The target here was a PLAT domain-containing protein from Synergistaceae, possibly only one domain of the full protein. The binder was a nanobody of 120 residues, numbered sequentially along the chain rather than by an antibody scheme. Everything below, structures and outcomes alike, was computed by a structure prediction model; no experiment has tested any of it.

Target sequence: MILEKDLIFCEGKELSGGDAATDVIDLVKGGDAIGDEMYFVGVCSAAGAGGTSAVFSLETSDASDFSTKKALYRSDEVTLAELTAGKKLFAVRVPRGCKRYLRGYIDVTGTFTAGKVDMFLVEGDHHSYEDL

Starting binder sequence: QVQLQESGGGLVQAGGSLRLSCAASGSTSSIFLDGWYRQAPGKQRELLASITSRGKTYYADSVKDRFTISRDNAKNTVYLQINSLKPEDTAVYYCNSFVLSSEYGPHDYWGQGTQVTVSS

Predicted starting complex, target first:
């Protein structure tokens, strides 16, 4: 069972820091800890400035230091114009193949002087759970 | 399917306040992110504030000291308190709900809009 705090990769992560990994979520049991309708979601938490764009990835690894990693998802390019506070940047169902550890990764283009993102897992609507 | 209905708009003098409401109905359990937007004549629709299902709020810099977004989960209603109104706040205000549904996937729903007119 994933605790509520264990669903957060980052809050207020600064784009001015350049290319960077987020905090790591430890699934313990790997893919078995992810429900059928789990989503990887990014929201702009402060408007971007200075840079050109960013790409957001979901990565997985058997090693907590991500020495052996695979990308499960890579977003479309999110432009500077799209980096406005409160805007959903991406939302994707978590793919199969999760290993024990998950993290987000941010690749930036250009040099950001402002901009923050929140990235996390969100459980979607469980059809059977709500309808029963 | 989610249906959204805005209310609470109207004519108000500069310096006044309004509370806008966005009542959601239908399959509302999957709403992840609610937002308030506005669009003035001849301008693009702009995001003002949003609130996640977990209660985290976000504000555009232009309004963050005057506007407050909140949610009443029991009523499936999102509010926008708009204070210290200026003539430049005159616009149609729209609510939006972003839903993560197993049946339809990620999807946005929009209300019809409510007019706010601020007189000087």
């Amino acid at each position: 069972m994933i605790l509520e705090k264990d669903l957060i990769f980052c809050e207020g992560k600064e784009l001015s820091g350049g290319d960077a990994a987020t905090d790591v979520i430890d699934l313990v049991k790997g893919g078995d800890a992810i429900g059928d309708e789990m989503y990887f979601v990014g929201v702009c938490s402060a408007a971007g400035a200075g840079g050109t764009s960013a790409v957001f990835s979901l990565e997985t690894s058997d090693a907590s230091d991500f020495s052996t990693k695979k990308a499960l998802y890579r977003s479309d390019e999110v432009t500077l114009a799209e980096l406005t506070a409160g805007k959903k940047l991406f939302a994707v169902r978590v793919p199969r193949g999760c290993k024990r550890y998950l993290r987000g990764y941010i690749d930036v283009t250009g040099t950001f002087t402002a901009g923050k993102v929140d990235m996390f897992l969100v459980e979607g609507d469980h059809h059977s759970y709500e309808d029963l | 399917q989610v249906q959204l209905q805005e209310s609470g708009g109207g004519l108000v003098q500069a310096g006044g306040s309004l509370r806008l409401s966005c009542a959601a109905s239908g399959s509302t359990s999957s709403i992840f992110l609610d937002g308030w937007y506005r669009q003035a004549p001849g301008k693009q629709r702009e995001l003002l504030a949003s609130i996640t299902s977990r209660g985290k709020t976000y504000y555009a810099d232009s309004v963050k000291d005057r506007f407050t977004i909140s949610r009443d989960n029991a009523k499936n209603t999102v509010y926008l308190q708009i204070n210290s109104l200026k003539p430049e706040d005159t616009a149609v205000y729209y609510c939006n709900s972003f839903v993560l549904s197993s049946e339809y996937g990620p999807h946005d729903y929009w209300g019809q809009g409510t007019q706010v007119t601020v007189s000087s």

The modelled site was a mixed one. Target strands offered an apolar patch, V41, V43, F120 and V122, with Y39 at its edge. Acidic E11 and D118 lay on strands too, while loops supplied E4, G86, K87, K88 and D125. The starting binder met the patch with F32 (CDR1), Y58 (CDR2) and L100 (CDR3). Its charged residues paired with opposite charges: K56 with target E11 and D118, R54 with E4, and D108 with K88. F98 lay against K88 and A91, and S30 hydrogen-bonded to D125.

## Step 1: S101L

The first change was in CDR3, where S101 made only slight contact with target Y39 and D125. Binding affinity following S101L was predicted to be higher, so L101 was carried forward in the current lead. The leucine reached E37, G124 and D125, and its neighbor L100 gained a backbone hydrogen bond to Y39 as well as contact with G124. A likely reason is that the larger, apolar side chain covered more of the target surface than serine could.

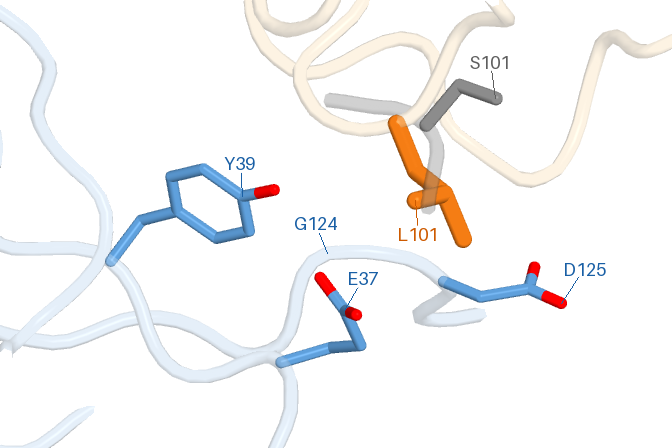
S101L in close-up, with the old side chain gray, the new one orange and target residues E37, Y39, G124 and D125 blue. Only one of the repeated predictions is pictured each time, with dashes for its possible hydrogen bonds; some don't hold up in repeat predictions, and the text doesn't count them.

## Step 2: S102R

Next door, S102 had no lasting contact with the target in the current lead. Adding S102R was expected to make binding much weaker, and the change was dropped. R102 did find partners, lying against E37 and D125, and its backbone hydrogen-bonded to R93. But L100 lost its backbone bond to Y39, and both L100 and L101 came away from G124. The arginine's new contacts probably came at the expense of its neighbors' fit.

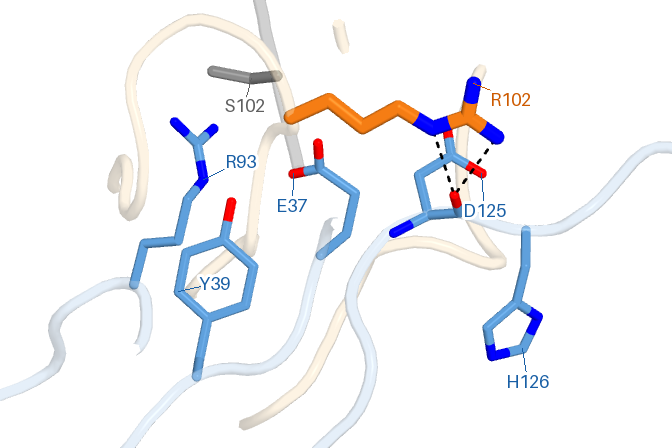
S102R in close-up, with target residues E37, Y39, R93, D125 and H126.

## Step 3: Y104L

Y104, further along CDR3, also had no lasting contact with the target. In silico, the Y104L variant's affinity was on par with the current lead, which stayed as it was. L104 touched the target no more than the tyrosine had. Swapping an aromatic side chain for an aliphatic one presumably matters little where neither meets the target.

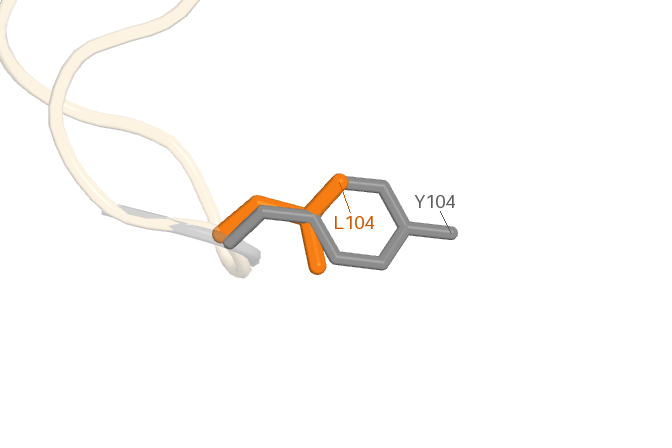
Y104L in close-up, with no target residue near enough to be drawn.

## Step 4: F32W

In CDR1, F32 lay on the apolar patch, touching target V41, V43, F120 and V122. Once F32W was introduced, the binder became a tighter one by prediction, and W32 joined L101 in the current lead. The tryptophan kept V41, V43 and V122, gave up F120 and added K88, while Y58 gained contact with D118. The larger aromatic surface plausibly suited a site where apolar strands border a lysine, since aromatic rings sit well against both.

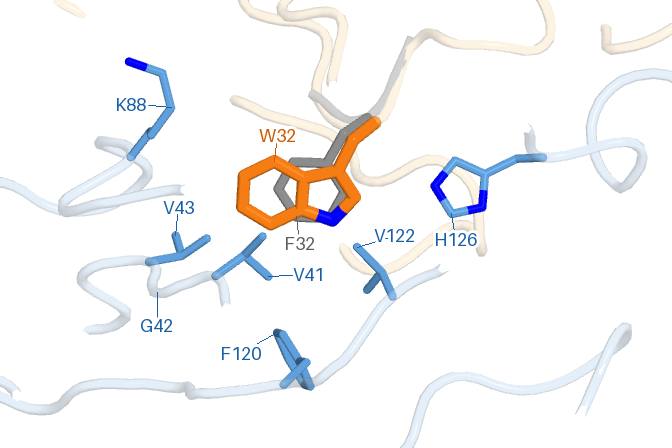
F32W in close-up, with target residues V41, G42, V43, K88, F120, V122 and H126.

## Step 5: S102R

The arginine at 102 was tried again, now beside W32; S102 still had no lasting contact with the target. Binding affinity following S102R was again predicted to be lower, though by a less drastic margin than before, and S102 was kept. This time R102 formed salt bridges with D36 and E37, but its positive charge also sat close to the target's R93. L100 again lost its backbone bond to Y39, and L101 its contacts with E37 and G124. As before, the new contacts seem not to have repaid those lost nearby.

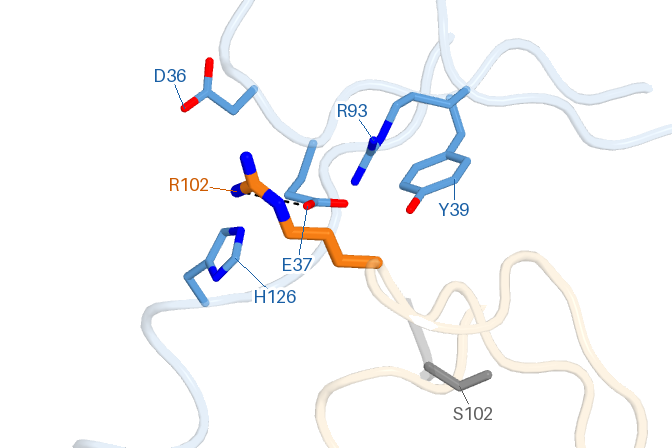
S102R in the context of W32, with target residues D36, E37, Y39, R93 and H126.

## Step 6: F98Y

F98, at the start of CDR3, lay against target K88 and A91. Adding F98Y was expected to make binding no different, and F98 was retained. The binder shifted on the target: Y98 kept K88 but not A91, which W32 now touched instead. S29 lost its backbone bond with H126, S53 its contact with H126, and L101 its contact with E37. Keeping an aromatic ring beside K88 may be part of why the change cost so little.

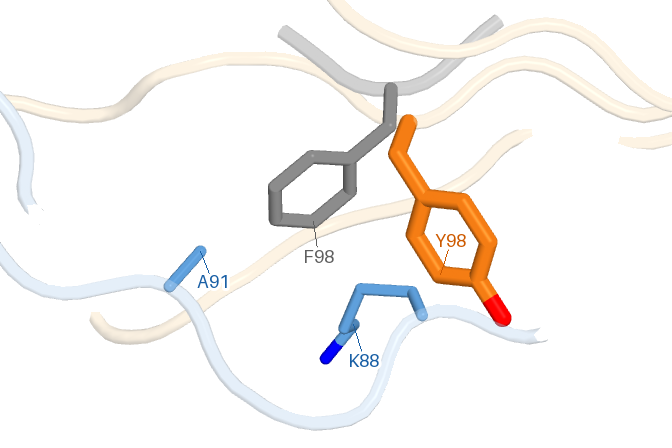
F98Y in close-up, with target residues K88 and A91.

## Step 7: D108Y

D108, late in CDR3, formed a salt bridge with target K88. In silico, the D108Y variant's affinity fell far below that of the current lead, and the aspartate stayed. The model could not settle on a reliable placement for the variant, so its contacts cannot be read. Tyrosine carries no negative charge to pair with the lysine, which is a plausible source of the loss.

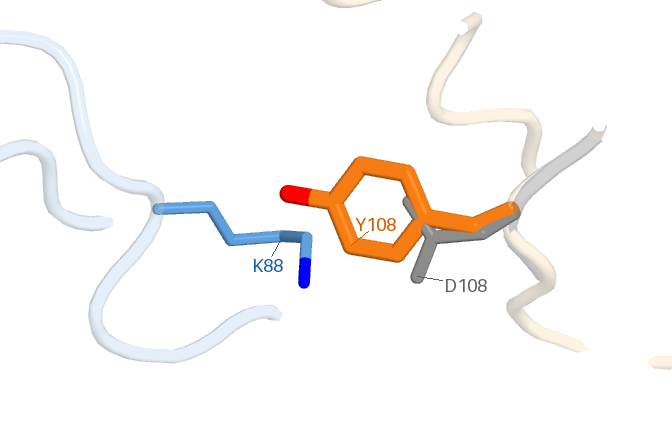
D108Y in close-up, with target residue K88.

## Step 8: L100E

L100, in the middle of CDR3, touched target Y39, V122 and G124, and its backbone hydrogen-bonded to Y39. Once L100E was introduced, the binder became a much weaker one by prediction, and the leucine was kept. No trustworthy arrangement of the complex emerged. A negative charge is probably poorly served where the leucine had met the side chains of Y39 and V122.

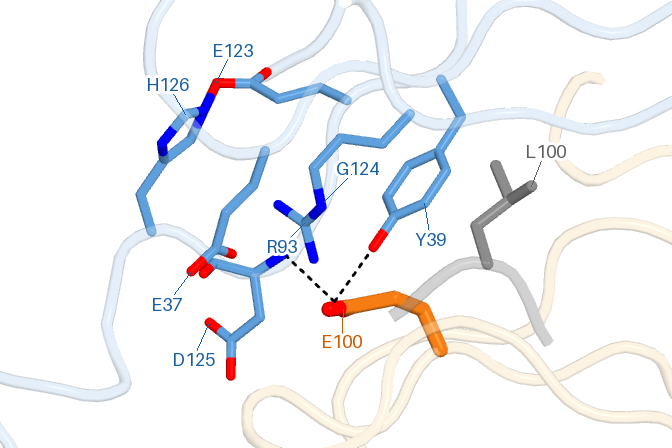
L100E in close-up, with target residues E37, Y39, R93, E123, G124, D125 and H126.

## Step 9: L100I

The same leucine, with the same contacts, was next replaced by its isomer. Binding affinity following L100I was predicted to be far lower, and L100 remained. I100 still touched Y39 and V122 but lost G124, and L101 took over the backbone bond to Y39. The binder also shifted, losing the contacts of S29 and S53 with H126 and that of L101 with E37. F98Y had lost those same three at little cost, so they are unlikely to explain the drop alone. With apolar character unchanged, side-chain shape is the likelier issue.

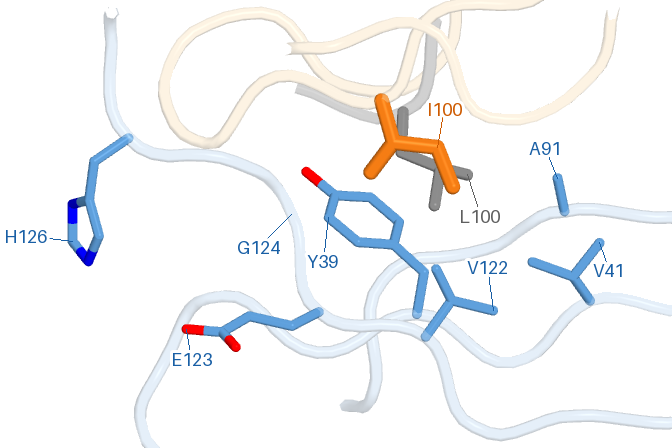
L100I in close-up, with target residues Y39, V41, A91, V122, E123, G124 and H126.

## Step 10: K56N

K56, in CDR2, formed salt bridges with target E11 and D118. Adding K56N was expected to make binding much weaker, and the lysine was kept. The variant had no dependable modelled pose from which to read new contacts. Asparagine is shorter and uncharged, so it could not replace the lysine's pairing with two acids, which probably accounts for much of the loss.

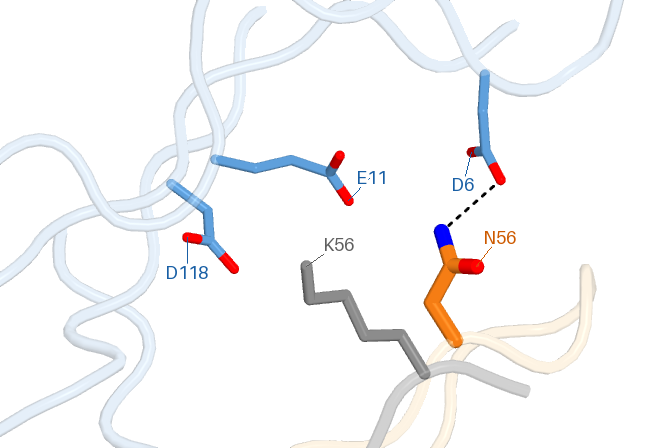
K56N in close-up, with target residues D6, E11 and D118.

## Step 11: L100T

Position 100 came up again, with L100 still on Y39, V122 and G124 and its backbone bonded to Y39. In silico, the L100T variant's affinity dropped far below the current lead, which was left unchanged. The threonine side chain hydrogen-bonded to the backbone of G124 and still touched Y39, but contact with V122 and the backbone bond to Y39 were gone. One new polar bond evidently did not make up for a smaller, less apolar side chain.

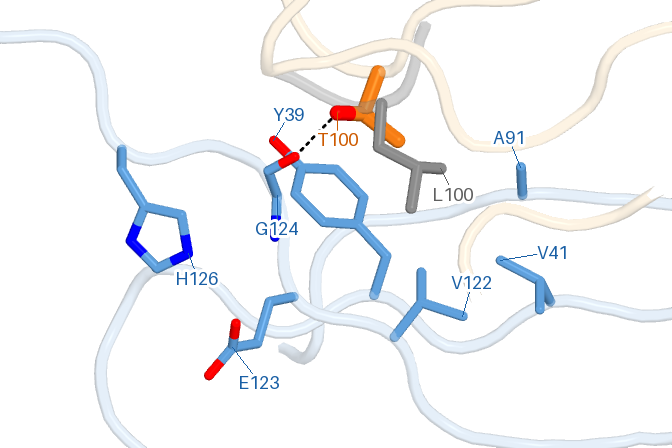
L100T in close-up, with target residues Y39, V41, A91, V122, E123, G124 and H126.

## Step 12: L33R

L33, in CDR1, lay against target K88. Once L33R was introduced, the binder became a far weaker one by prediction, and L33 stayed. The model gave no clear placement for the arginine variant. Setting a second positive charge beside a lysine would be expected to cause repulsion, a likely contributor here.

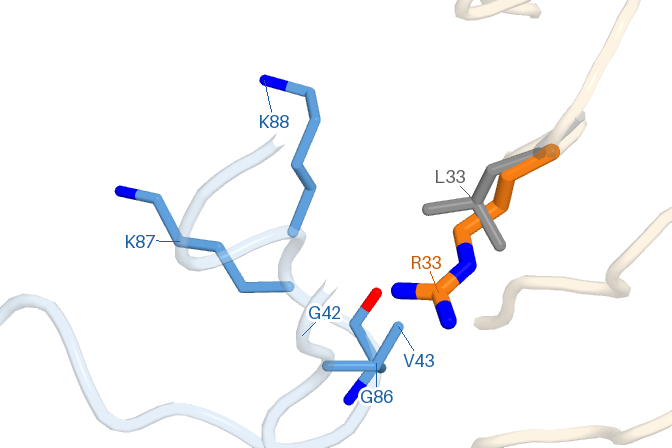
L33R in close-up, with target residues G42, V43, G86, K87 and K88.

## Step 13: L100K

A positive charge was then tried at position 100, in place of the leucine's contacts with Y39, V122 and G124. Binding affinity following L100K was predicted to be far lower, and the leucine was retained once more. The modelled pose was again too uncertain to interpret. Since glutamate had fared just as poorly, the trouble was probably charge itself at this apolar contact, whatever its sign.

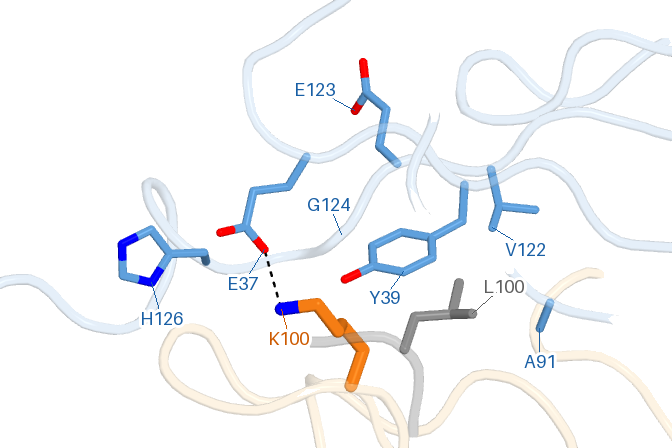
L100K in close-up, with target residues E37, Y39, A91, V122, E123, G124 and H126.

## Step 14: R54S

In the current lead, R54 of CDR2 lay along target E4, K5 and D6, its side chain hydrogen-bonded to the backbone of E4. Adding R54S was expected to make binding no different, and R54 was kept. S54 made only slight contact with E4, while nearby S53 gained a hydrogen bond to H126. That bond may have offset part of what the arginine had supplied.

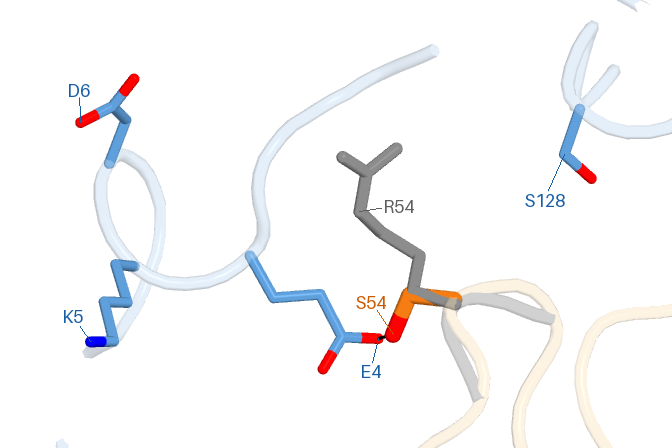
R54S in close-up, with target residues E4, K5, D6 and S128.

## Step 15: R54E

The same arginine, with the same contacts, was next given the opposite charge. In silico, the R54E variant's affinity was on par with the current lead, and R54 stayed. E54 only grazed E4. A negative charge near E4 and D6 might have been expected to hurt, and the contacts do not show why it did not.

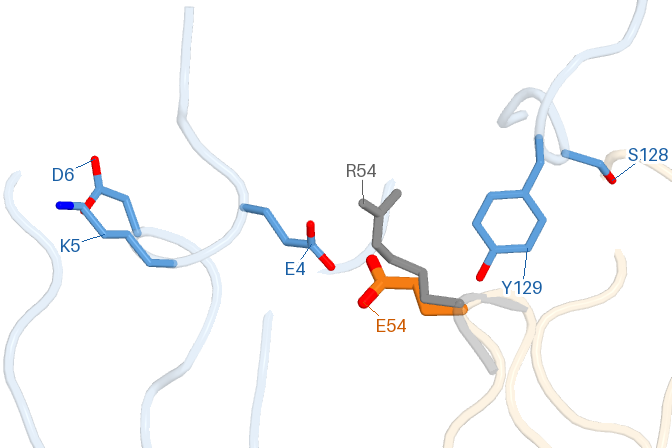
R54E in close-up, with target residues E4, K5, D6, S128 and Y129.

## Step 16: I31L

I31, in CDR1, only grazed target H126. Once I31L was introduced, the binder became a much weaker one by prediction, and I31 was kept. L31 had no lasting contact, and the binder shifted. S29 and S53 lost their contacts with H126, and L100 its backbone bond to Y39. Such a large drop from so mild a change is not well explained by these contacts.

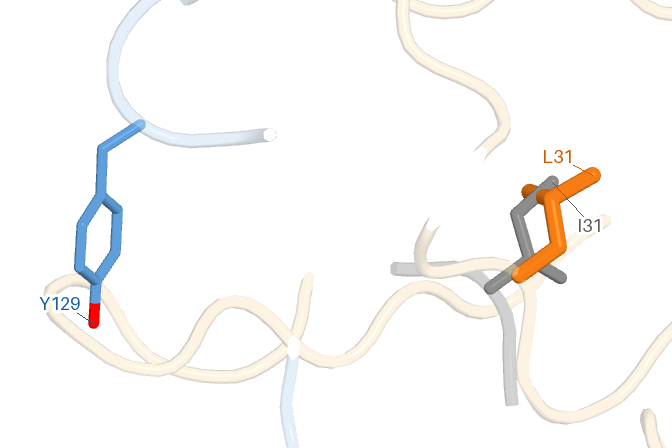
I31L in close-up, with target residue Y129.

## What this target wants from a binder

The best design overall was the starting binder with S101L + F32W, each of which had been predicted to help when added.

Final binder sequence: QVQLQESGGGLVQAGGSLRLSCAASGSTSSIWLDGWYRQAPGKQRELLASITSRGKTYYADSVKDRFTISRDNAKNTVYLQINSLKPEDTAVYYCNSFVLLSEYGPHDYWGQGTQVTVSS

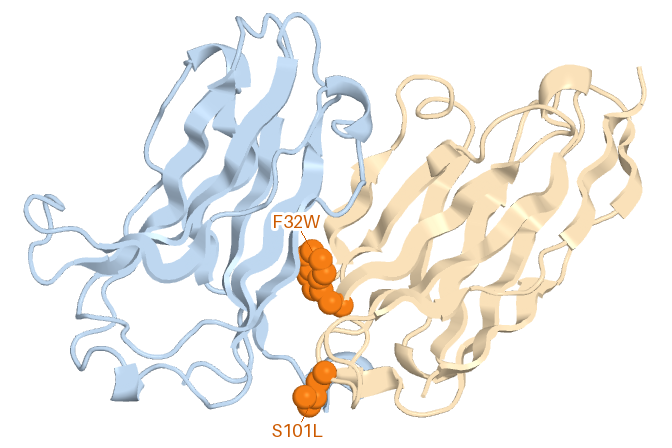
The whole final complex, target pale blue and binder pale orange, with the changed side chains at 32 and 101 as orange spheres.

The predictions favor an apolar core flanked by matched charges. Position 100 was the most exacting: leucine held Y39, V122 and G124, and glutamate, lysine, threonine and even isoleucine were all predicted to be far worse. An apolar side chain is needed there, but not just any. Position 32 favored a large aromatic, tryptophan over phenylalanine, against V41, V43, V122 and K88. Position 101 favored leucine over serine, beside E37, G124 and D125.

Around that core, charge should complement the target. A lysine at 56 answers E11 and D118, and an aspartate at 108 answers K88; the one uncharged substitute tried at each was predicted to be far worse. Position 33, also facing K88, favors leucine over arginine. Position 98 accepted either phenylalanine or tyrosine.

Other positions call for restraint. Arginine at 102 was unfavorable both times, even with acidic partners in reach, so a new salt bridge is a poor bargain if it disturbs L100 and L101. Isoleucine at 31 is best left alone, though the reason is unclear. Positions 54 and 104 tolerated the changes tried, which makes them reasonable places to vary for other purposes. L47, S50 and Y58 also touch the target in the final model, but none was varied, so their importance remains open.